The target was a putative transcriptional regulator from Candidatus Nitrososphaera evergladensis, or possibly one domain of it. Every structure and outcome described here was computed, and no binding was measured.

Target sequence: MQSTVSSEALKFDLELVKLYDGTKQCPINFTLKLIGNKFTLLILRNMIYFKQNRFNQFLNSIEDINTKALTNRLKEMEHEGLIERRIFNEHPVKIEYYPTKQGLALKPLLDLMASYSLTCFSKEVKDGKKRSLSQIIKNGK

Starting design: SSLQEYIDEARESGYTDREDAEEGLGDMAYPDDFTDEELDKLQSILDNTEGSASELLEAVEEAFFNN

Backbone model:
């Protein structure tokens, strides 16, 4: 089973969002503010599916990322509560990065993003040898 | 600073290779609250300094802390 997100868990009624007064924010827009940078979800993808937890692992496996971008993303993701740093008292110090409960809750979204691309844009994804998503999902099981 | 402490410890350990040094330098930029300009400087050093971990750590220390 590729995704376990129930249809009830994903159900939202856009009319219910419109029924709230002006003190409430659209839940889709709130989530977009949290994850709108593509590196955010790619880092979580690698943590969740590849079990990566070290700076160099992300740096070497995420296309087009560099040290500046990765440092900024990890800093923001930690500040937003999506990941945590674990500091080990070694010489030199060793740091590992792990998703929080909030970060792990984004796994079903990642599953759906992969499913959407593989289903609706199969030529673009499969032809570009992006079958790595299928491999990622298989290895994550 | 966390960056200076990392550099000192990495030199003392003797086990830090180039890849480990790159990782540690990236890790330490956050606790020191690097500005975008400082991150640009670090990125430039990482891109342009070839060689061992020792040479990289020297370049970063010189750029950020010496003189």
């Amino acid at each position: 089973m590729q995704s376990t997100v129930s249809s009830e868990a994903l159900k939202f009624d856009l009319e219910l969002v419109k029924l709230y007064d002006g003190t409430k924010q659209c839940p889709i827009n709130f989530t977009l503010k949290l994850i709108g940078n593509k590196f955010t979800l790619l880092i979580l993808r690698n943590m969740i599916y590849f079990k990566q937890n070290r700076f160099n692992q992300f740096l070497n496996s995420i296309e087009d990322i560099n040290t500046k971008a990765l440092t900024n993303r990890l800093k923001e993701m930690e500040h937003e509560g999506l990941i945590e740093r674990r500091i080990f008292n070694e010489h030199p110090v060793k740091i590992e990065y792990y998703p929080t409960k909030q970060g792990l809750a984004l796994k079903p979204l990642l599953d759906l993003m992969a499913s959407y691309s593989l289903t609706c844009f199969s030529k673009e994804v499969k032809d570009g040898k992006k079958r790595s998503l299928s491999q990622i999902i298989k290895n994550g099981k | 600073s966390s960056l200076q402490e990392y550099i000192d410890e990495a030199r003392e350990s003797g086990y830090t290779d180039r890849e480990d040094a790159e990782e540690g330098l990236g890790d330490m930029a956050y606790p020191d609250d690097f500005t975008d300009e400082e991150l640009d400087k670090l990125q430039s050093i990482l891109d342009n300094t070839e060689g061992s971990a020792s040479e990289l750590l020297e370049a970063v220390e010189e750029a950020f802390f010496n003189n």

The 67-residue binder met the target with three helices. Helix 1 rested Y6, E9 and A10 against P92, in a target loop. Helix 2 ran through the middle of the site, with E23 near the target's R54, F55 and N56, and D27, Y30 and P31 by the strands bearing R85, I95 and Y97. Binder D33, in the following loop, paired with target K75. Helix 3 laid L39, D40, Q43 and L46 along the target's N66, T67, K68 and T71.

Each mutant carried one mutation and was compared with the baseline, the best design up to that point.

## E23Y

Binder E23, in helix 2, lay against the target's R54, F55 and N56 and formed a salt bridge with R54. After E23Y, the binder was predicted to bind more loosely. The mutant could not be placed reliably on the target. Tyrosine is bulkier and uncharged, so losing the pairing with the arginine was a plausible cause.

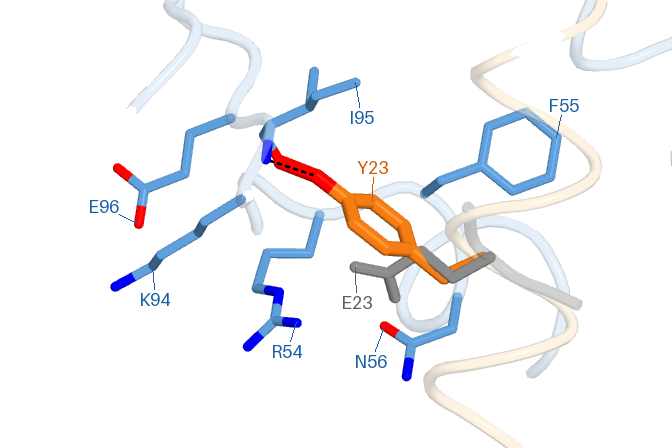
E23Y near R54, F55 and N56, with the old side chain in gray, the new one in orange and the target's residues in blue. Throughout, dashed lines are the polar contacts of just the one model drawn; the text goes by what most predictions agree on, which may be fewer bonds.

## L39D

L39, in helix 3, rested against target K68 and T71. Introducing L39D was predicted to lower binding, and left the binding mode uncertain. Although a lysine was close by, the leucine probably served to cover the nonpolar parts of K68 and T71, which a short, charged aspartate would do poorly.

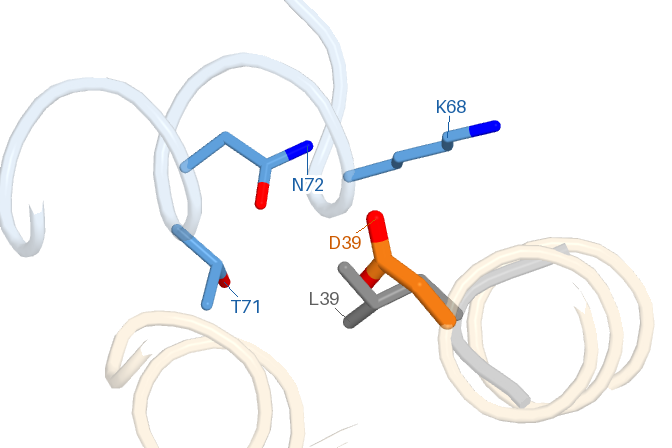
L39D, overlaid on the earlier design's pose, with target K68, T71 and N72.

## Y30E

The ring of Y30, in helix 2, sat among the target's K75, E78 and R85. The predicted effect of Y30E was weaker binding. No dependable arrangement of the complex emerged. Glutamate might have paired with either basic residue, but it gave up the ring's broad surface and may have been repelled by E78.

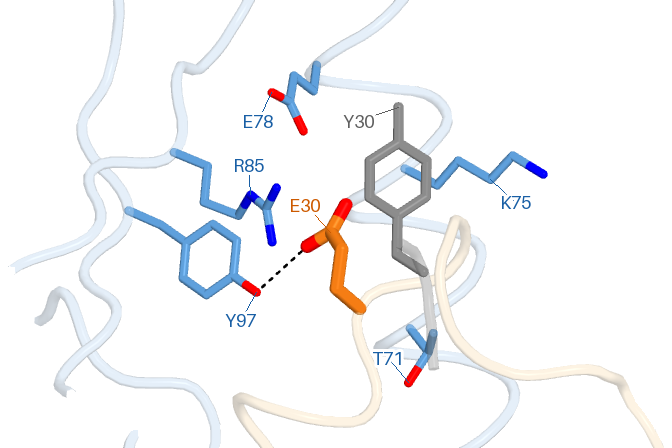
Y30E with target T71, K75, E78, R85 and Y97.

## Y6I

Y6, in helix 1, leaned on P92 in the target loop. The Y6I mutant's affinity was estimated to be close to the baseline's, and the mutation was not kept. Isoleucine only grazed target V93, while binder Y15 came into contact with P92. Binder M28 lost touch with V93, and L39 with T71. The second tyrosine may have compensated for the first.

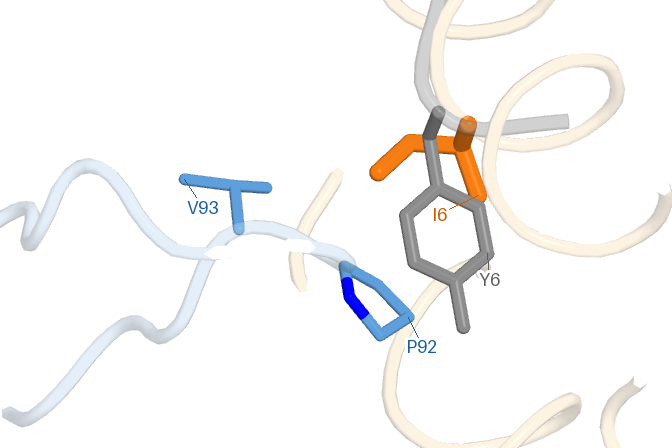
Y6I beside target P92 and V93.

## P31E

P31, in helix 2, lay against R85 on a target strand. After P31E, the binder was predicted to bind far more tightly, and this mutant became the baseline.

E31 formed a salt bridge with R85. Nearby, binder Y30 gained contact with target L74 and Y97, and the backbone of F34 hydrogen-bonded to K75, although Q43 no longer lay against T67. Giving the arginine a charged partner probably drove the gain, and removing the rigid proline may also have let this stretch settle closer.

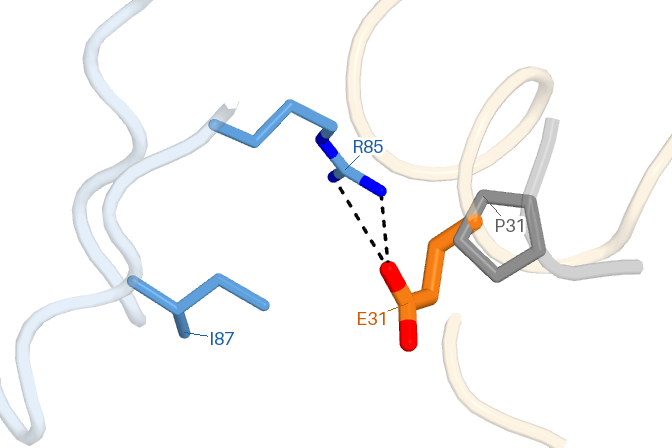
P31E with target R85 and I87.

## Q43E

Q43, in helix 3, touched target N66 and hydrogen-bonded to the backbone of T67 and K68. Introducing Q43E was expected to reduce binding. Glutamate kept the N66 contact and the bond to K68 but lost the bond to T67. An amide can both donate and accept hydrogen bonds, whereas a carboxylate only accepts, which may have suited this stretch of backbone less well.

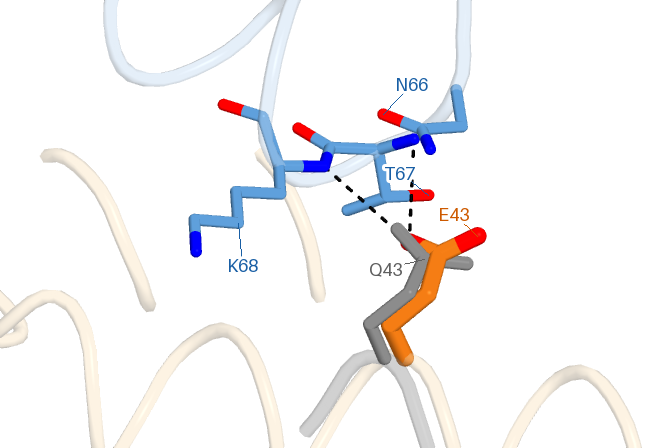
Q43E alongside target N66, T67 and K68.

## G26T

G26, in helix 2, made only glancing contact with the target's F55, T67 and T71. The computed effect of G26T was much weaker binding. The model found no convincing placement for the mutant. The helix may have passed too close to the target here to accommodate a branched side chain.

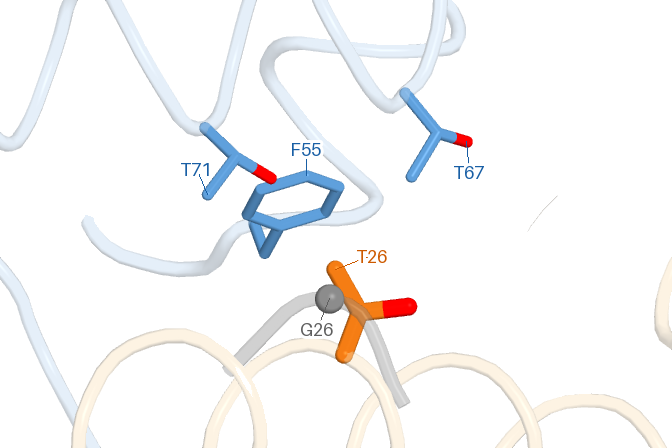
G26T facing target F55, T67 and T71.

## D40E

D40, in helix 3, lay against target K68 and formed a salt bridge with it. The D40E mutant's affinity was estimated to be lower than the baseline's. Glutamate preserved both interactions, and the only loss was distant, between binder E9 and target H91. The contacts did not explain the result, though a longer, more flexible side chain may cost more to hold in place.

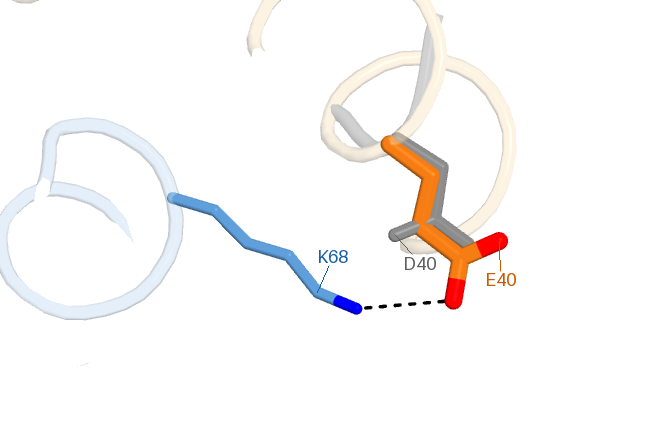
D40E next to target K68.

## D36W

D36, in helix 3, hydrogen-bonded to target N72. After D36W, the binder was expected to hold the target more loosely. Tryptophan rested on N72 without the hydrogen bond, and binder E9 lost its contact with H91. A large ring was apparently a poor exchange for a small polar partner to the asparagine.

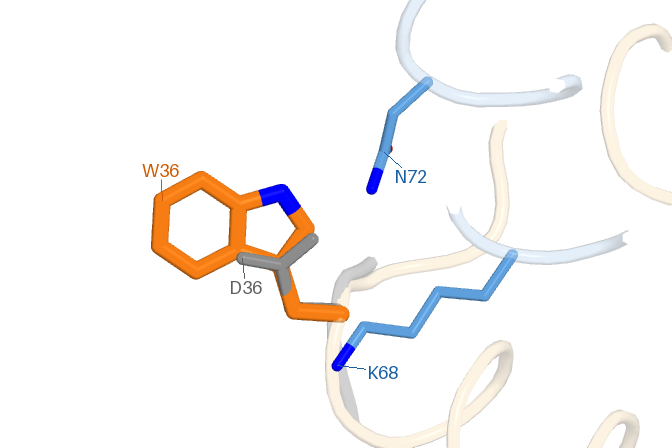
D36W with target K68 and N72.

## L39Y

In the P31E baseline, L39 still covered target K68 and T71. Introducing L39Y was predicted to lower binding sharply. Tyrosine kept both contacts and reached N72, while binder Y30 gained contact with T71. However, the hydrogen bonds from binder F34 to K75 and from D36 to N72 disappeared, and D40 lay less closely against K68. The ring probably crowded its neighbours. Together with L39D, this suggested a need for a nonpolar side chain of moderate size.

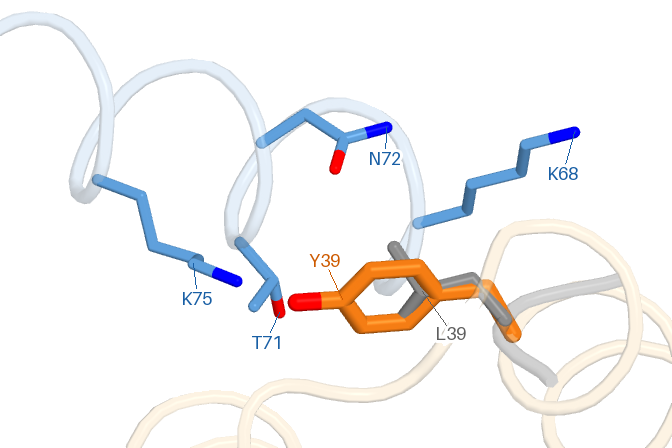
L39Y among target K68, T71, N72 and K75.

## M28L

M28, in helix 2, touched V93 in the target loop. The modelled effect of M28L was a large drop in binding, and the mutant had no well-defined position on the target. Branched leucine may have fitted badly where slender, flexible methionine did, but one modest contact hardly accounted for so large a change.

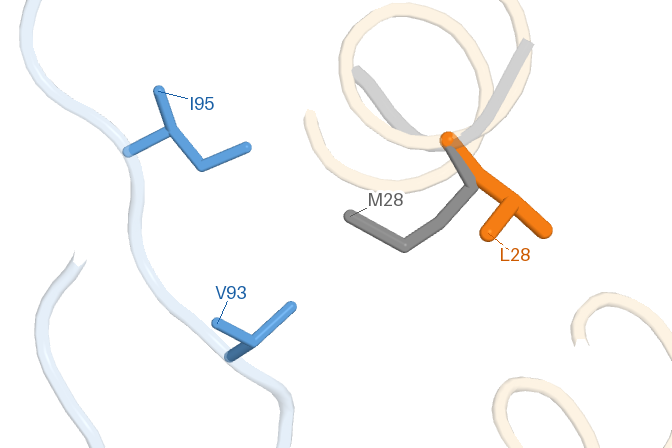
M28L near target V93 and I95.

## G26I

Binder G26 sat just within reach of target F55, T67 and T71. The G26I mutant's affinity was estimated to be far below the baseline's. Isoleucine pressed against F55 and T67, and binder A10 and Y30 gained contacts with P92 and T71. But Y30 drew away from target E78, and Q43 left N66 and traded its bond to the backbone of T67 for one to the side chain. The added bulk seemed to shift the binder out of its fit.

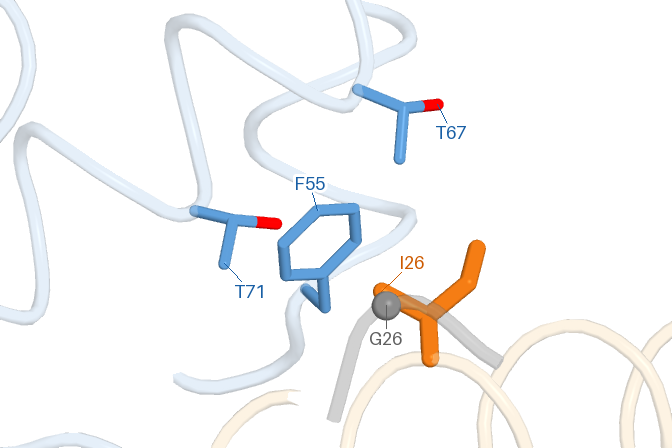
G26I with target F55, T67 and T71.

## E19R

E19, in helix 2, only brushed the target's N56 and N60. After E19R, the binder was predicted to bind less tightly. Arginine brushed the same residues, so direct contacts offered no explanation. Reversing the charge may have been unfavourable beside a site rich in lysine and arginine.

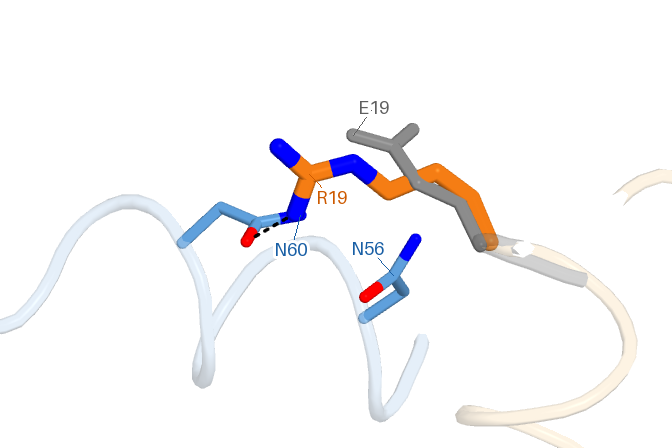
E19R near target N56 and N60.

## D27N

D27, in helix 2, lay against target I95 and hydrogen-bonded to Y97. Introducing D27N was predicted to raise binding, and the mutation joined P31E in the baseline.

Asparagine kept both interactions, and its backbone formed a hydrogen bond to R85, one that the starting design had also made. A neutral amide is probably easier than a carboxylate to bury beside an isoleucine, while remaining a good partner for the tyrosine hydroxyl.

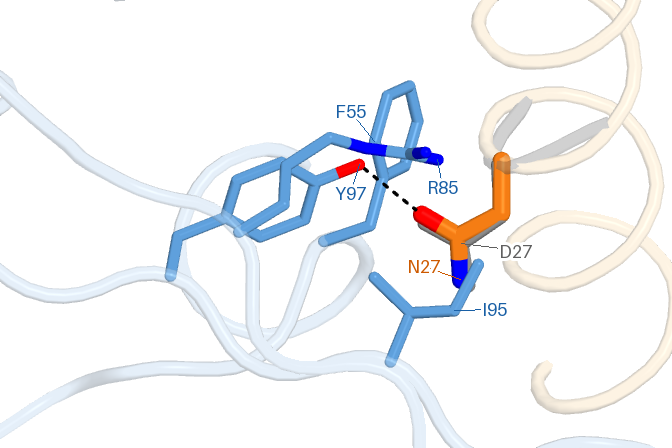
D27N with target F55, R85, I95 and Y97.

## E31L

Binder E31 held its salt bridge with target R85. The expected effect of E31L was weaker binding. Leucine lay against R85 and I95, but the salt bridge was gone, as were the hydrogen bonds from the N27 backbone to R85 and from D36 to N72. With both proline and leucine faring worse than glutamate, the charge seemed to matter more than nonpolar contact here.

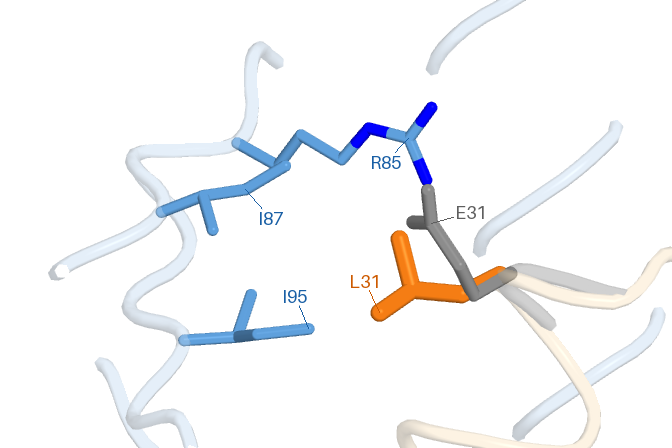
E31L beside target R85, I87 and I95.

## G26W

In the baseline carrying P31E and D27N, G26 still only skimmed target F55, T67 and T71. The G26W mutant's affinity was estimated to be much lower than the baseline's. Tryptophan lay against F55 and T67, and binder A10, M28 and D36 picked up contacts with P92, I95 and K68, respectively. Yet E23 lost its bond to the F55 backbone, and Q43 lost both N66 and its bond to the T67 backbone. As with threonine and isoleucine, the side chain probably obstructed a close approach.

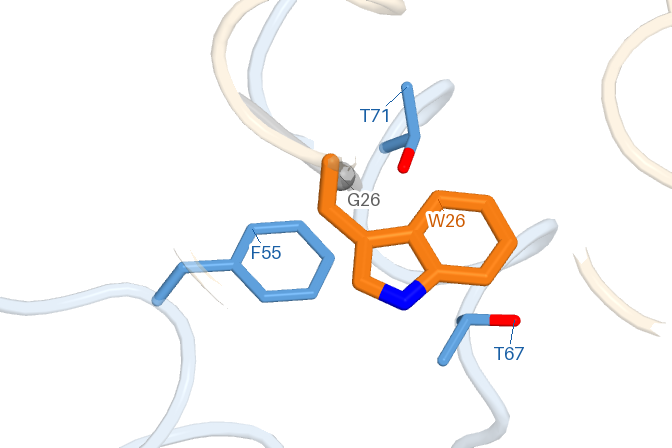
G26W opposite target F55, T67 and T71.

## E23L

Binder E23 lay against target R54, F55 and N56, paired with the charge of R54, and hydrogen-bonded to the backbone of F55 and N56 and to the N56 side chain. After E23L, the binder was predicted to bind far more loosely. No trustworthy model of the complex resulted. Leucine can make none of these polar bonds, and together with E23Y this pointed to the carboxylate as an anchor.

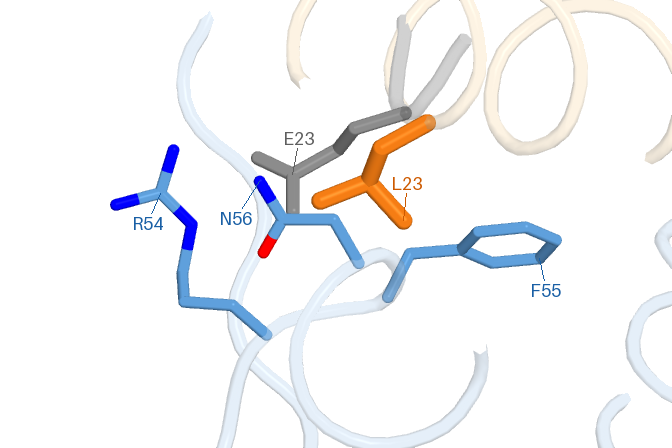
E23L, overlaid on the earlier design's pose, with target R54, F55 and N56.

## The design and its target

The best design carried P31E and D27N. It was predicted to bind far better than the starting design, and its interface was modelled with confidence.

Final design: SSLQEYIDEARESGYTDREDAEEGLGNMAYEDDFTDEELDKLQSILDNTEGSASELLEAVEEAFFNN

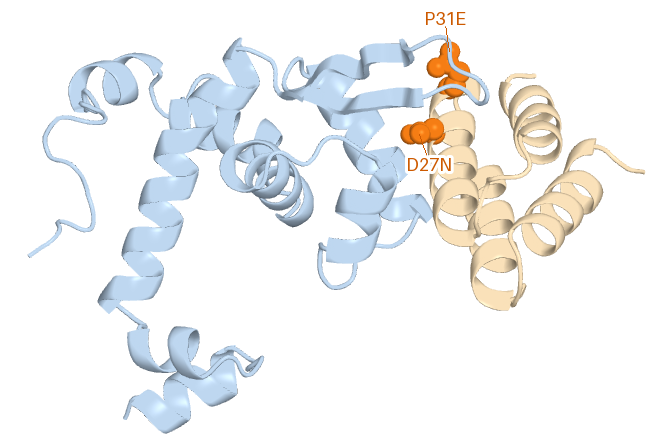
The whole final complex, with the target in pale blue, the binder in pale orange and the side chains that differ from the start as orange spheres.

The predictions favoured a binder that met this target's basic residues with well-placed acids. On helix 2, that meant glutamate at 23 for target R54 and the F55–N56 backbone, and glutamate at 31 for R85. Between them, the preferred residues were glycine at 26, a neutral asparagine at 27 against I95 and Y97, methionine at 28 by V93, and tyrosine at 30 among L74, K75, E78 and R85.

On helix 3, they favoured aspartates at 36 and 40 for target N72 and K68, leucine at 39 over K68 and T71, and glutamine at 43 for the T67–K68 backbone. Binder position 6, in helix 1, tolerated a switch to isoleucine.

They argued against bulk at binder positions 26, 36 and 39, against removing the negative charge at 19, 23 or 31, and against acids at 30, 39 and 43. Even the conservative M28L and D40E were predicted to weaken binding. New nonpolar contacts did not pay when they came at the expense of the hydrogen bonds and salt bridges around them.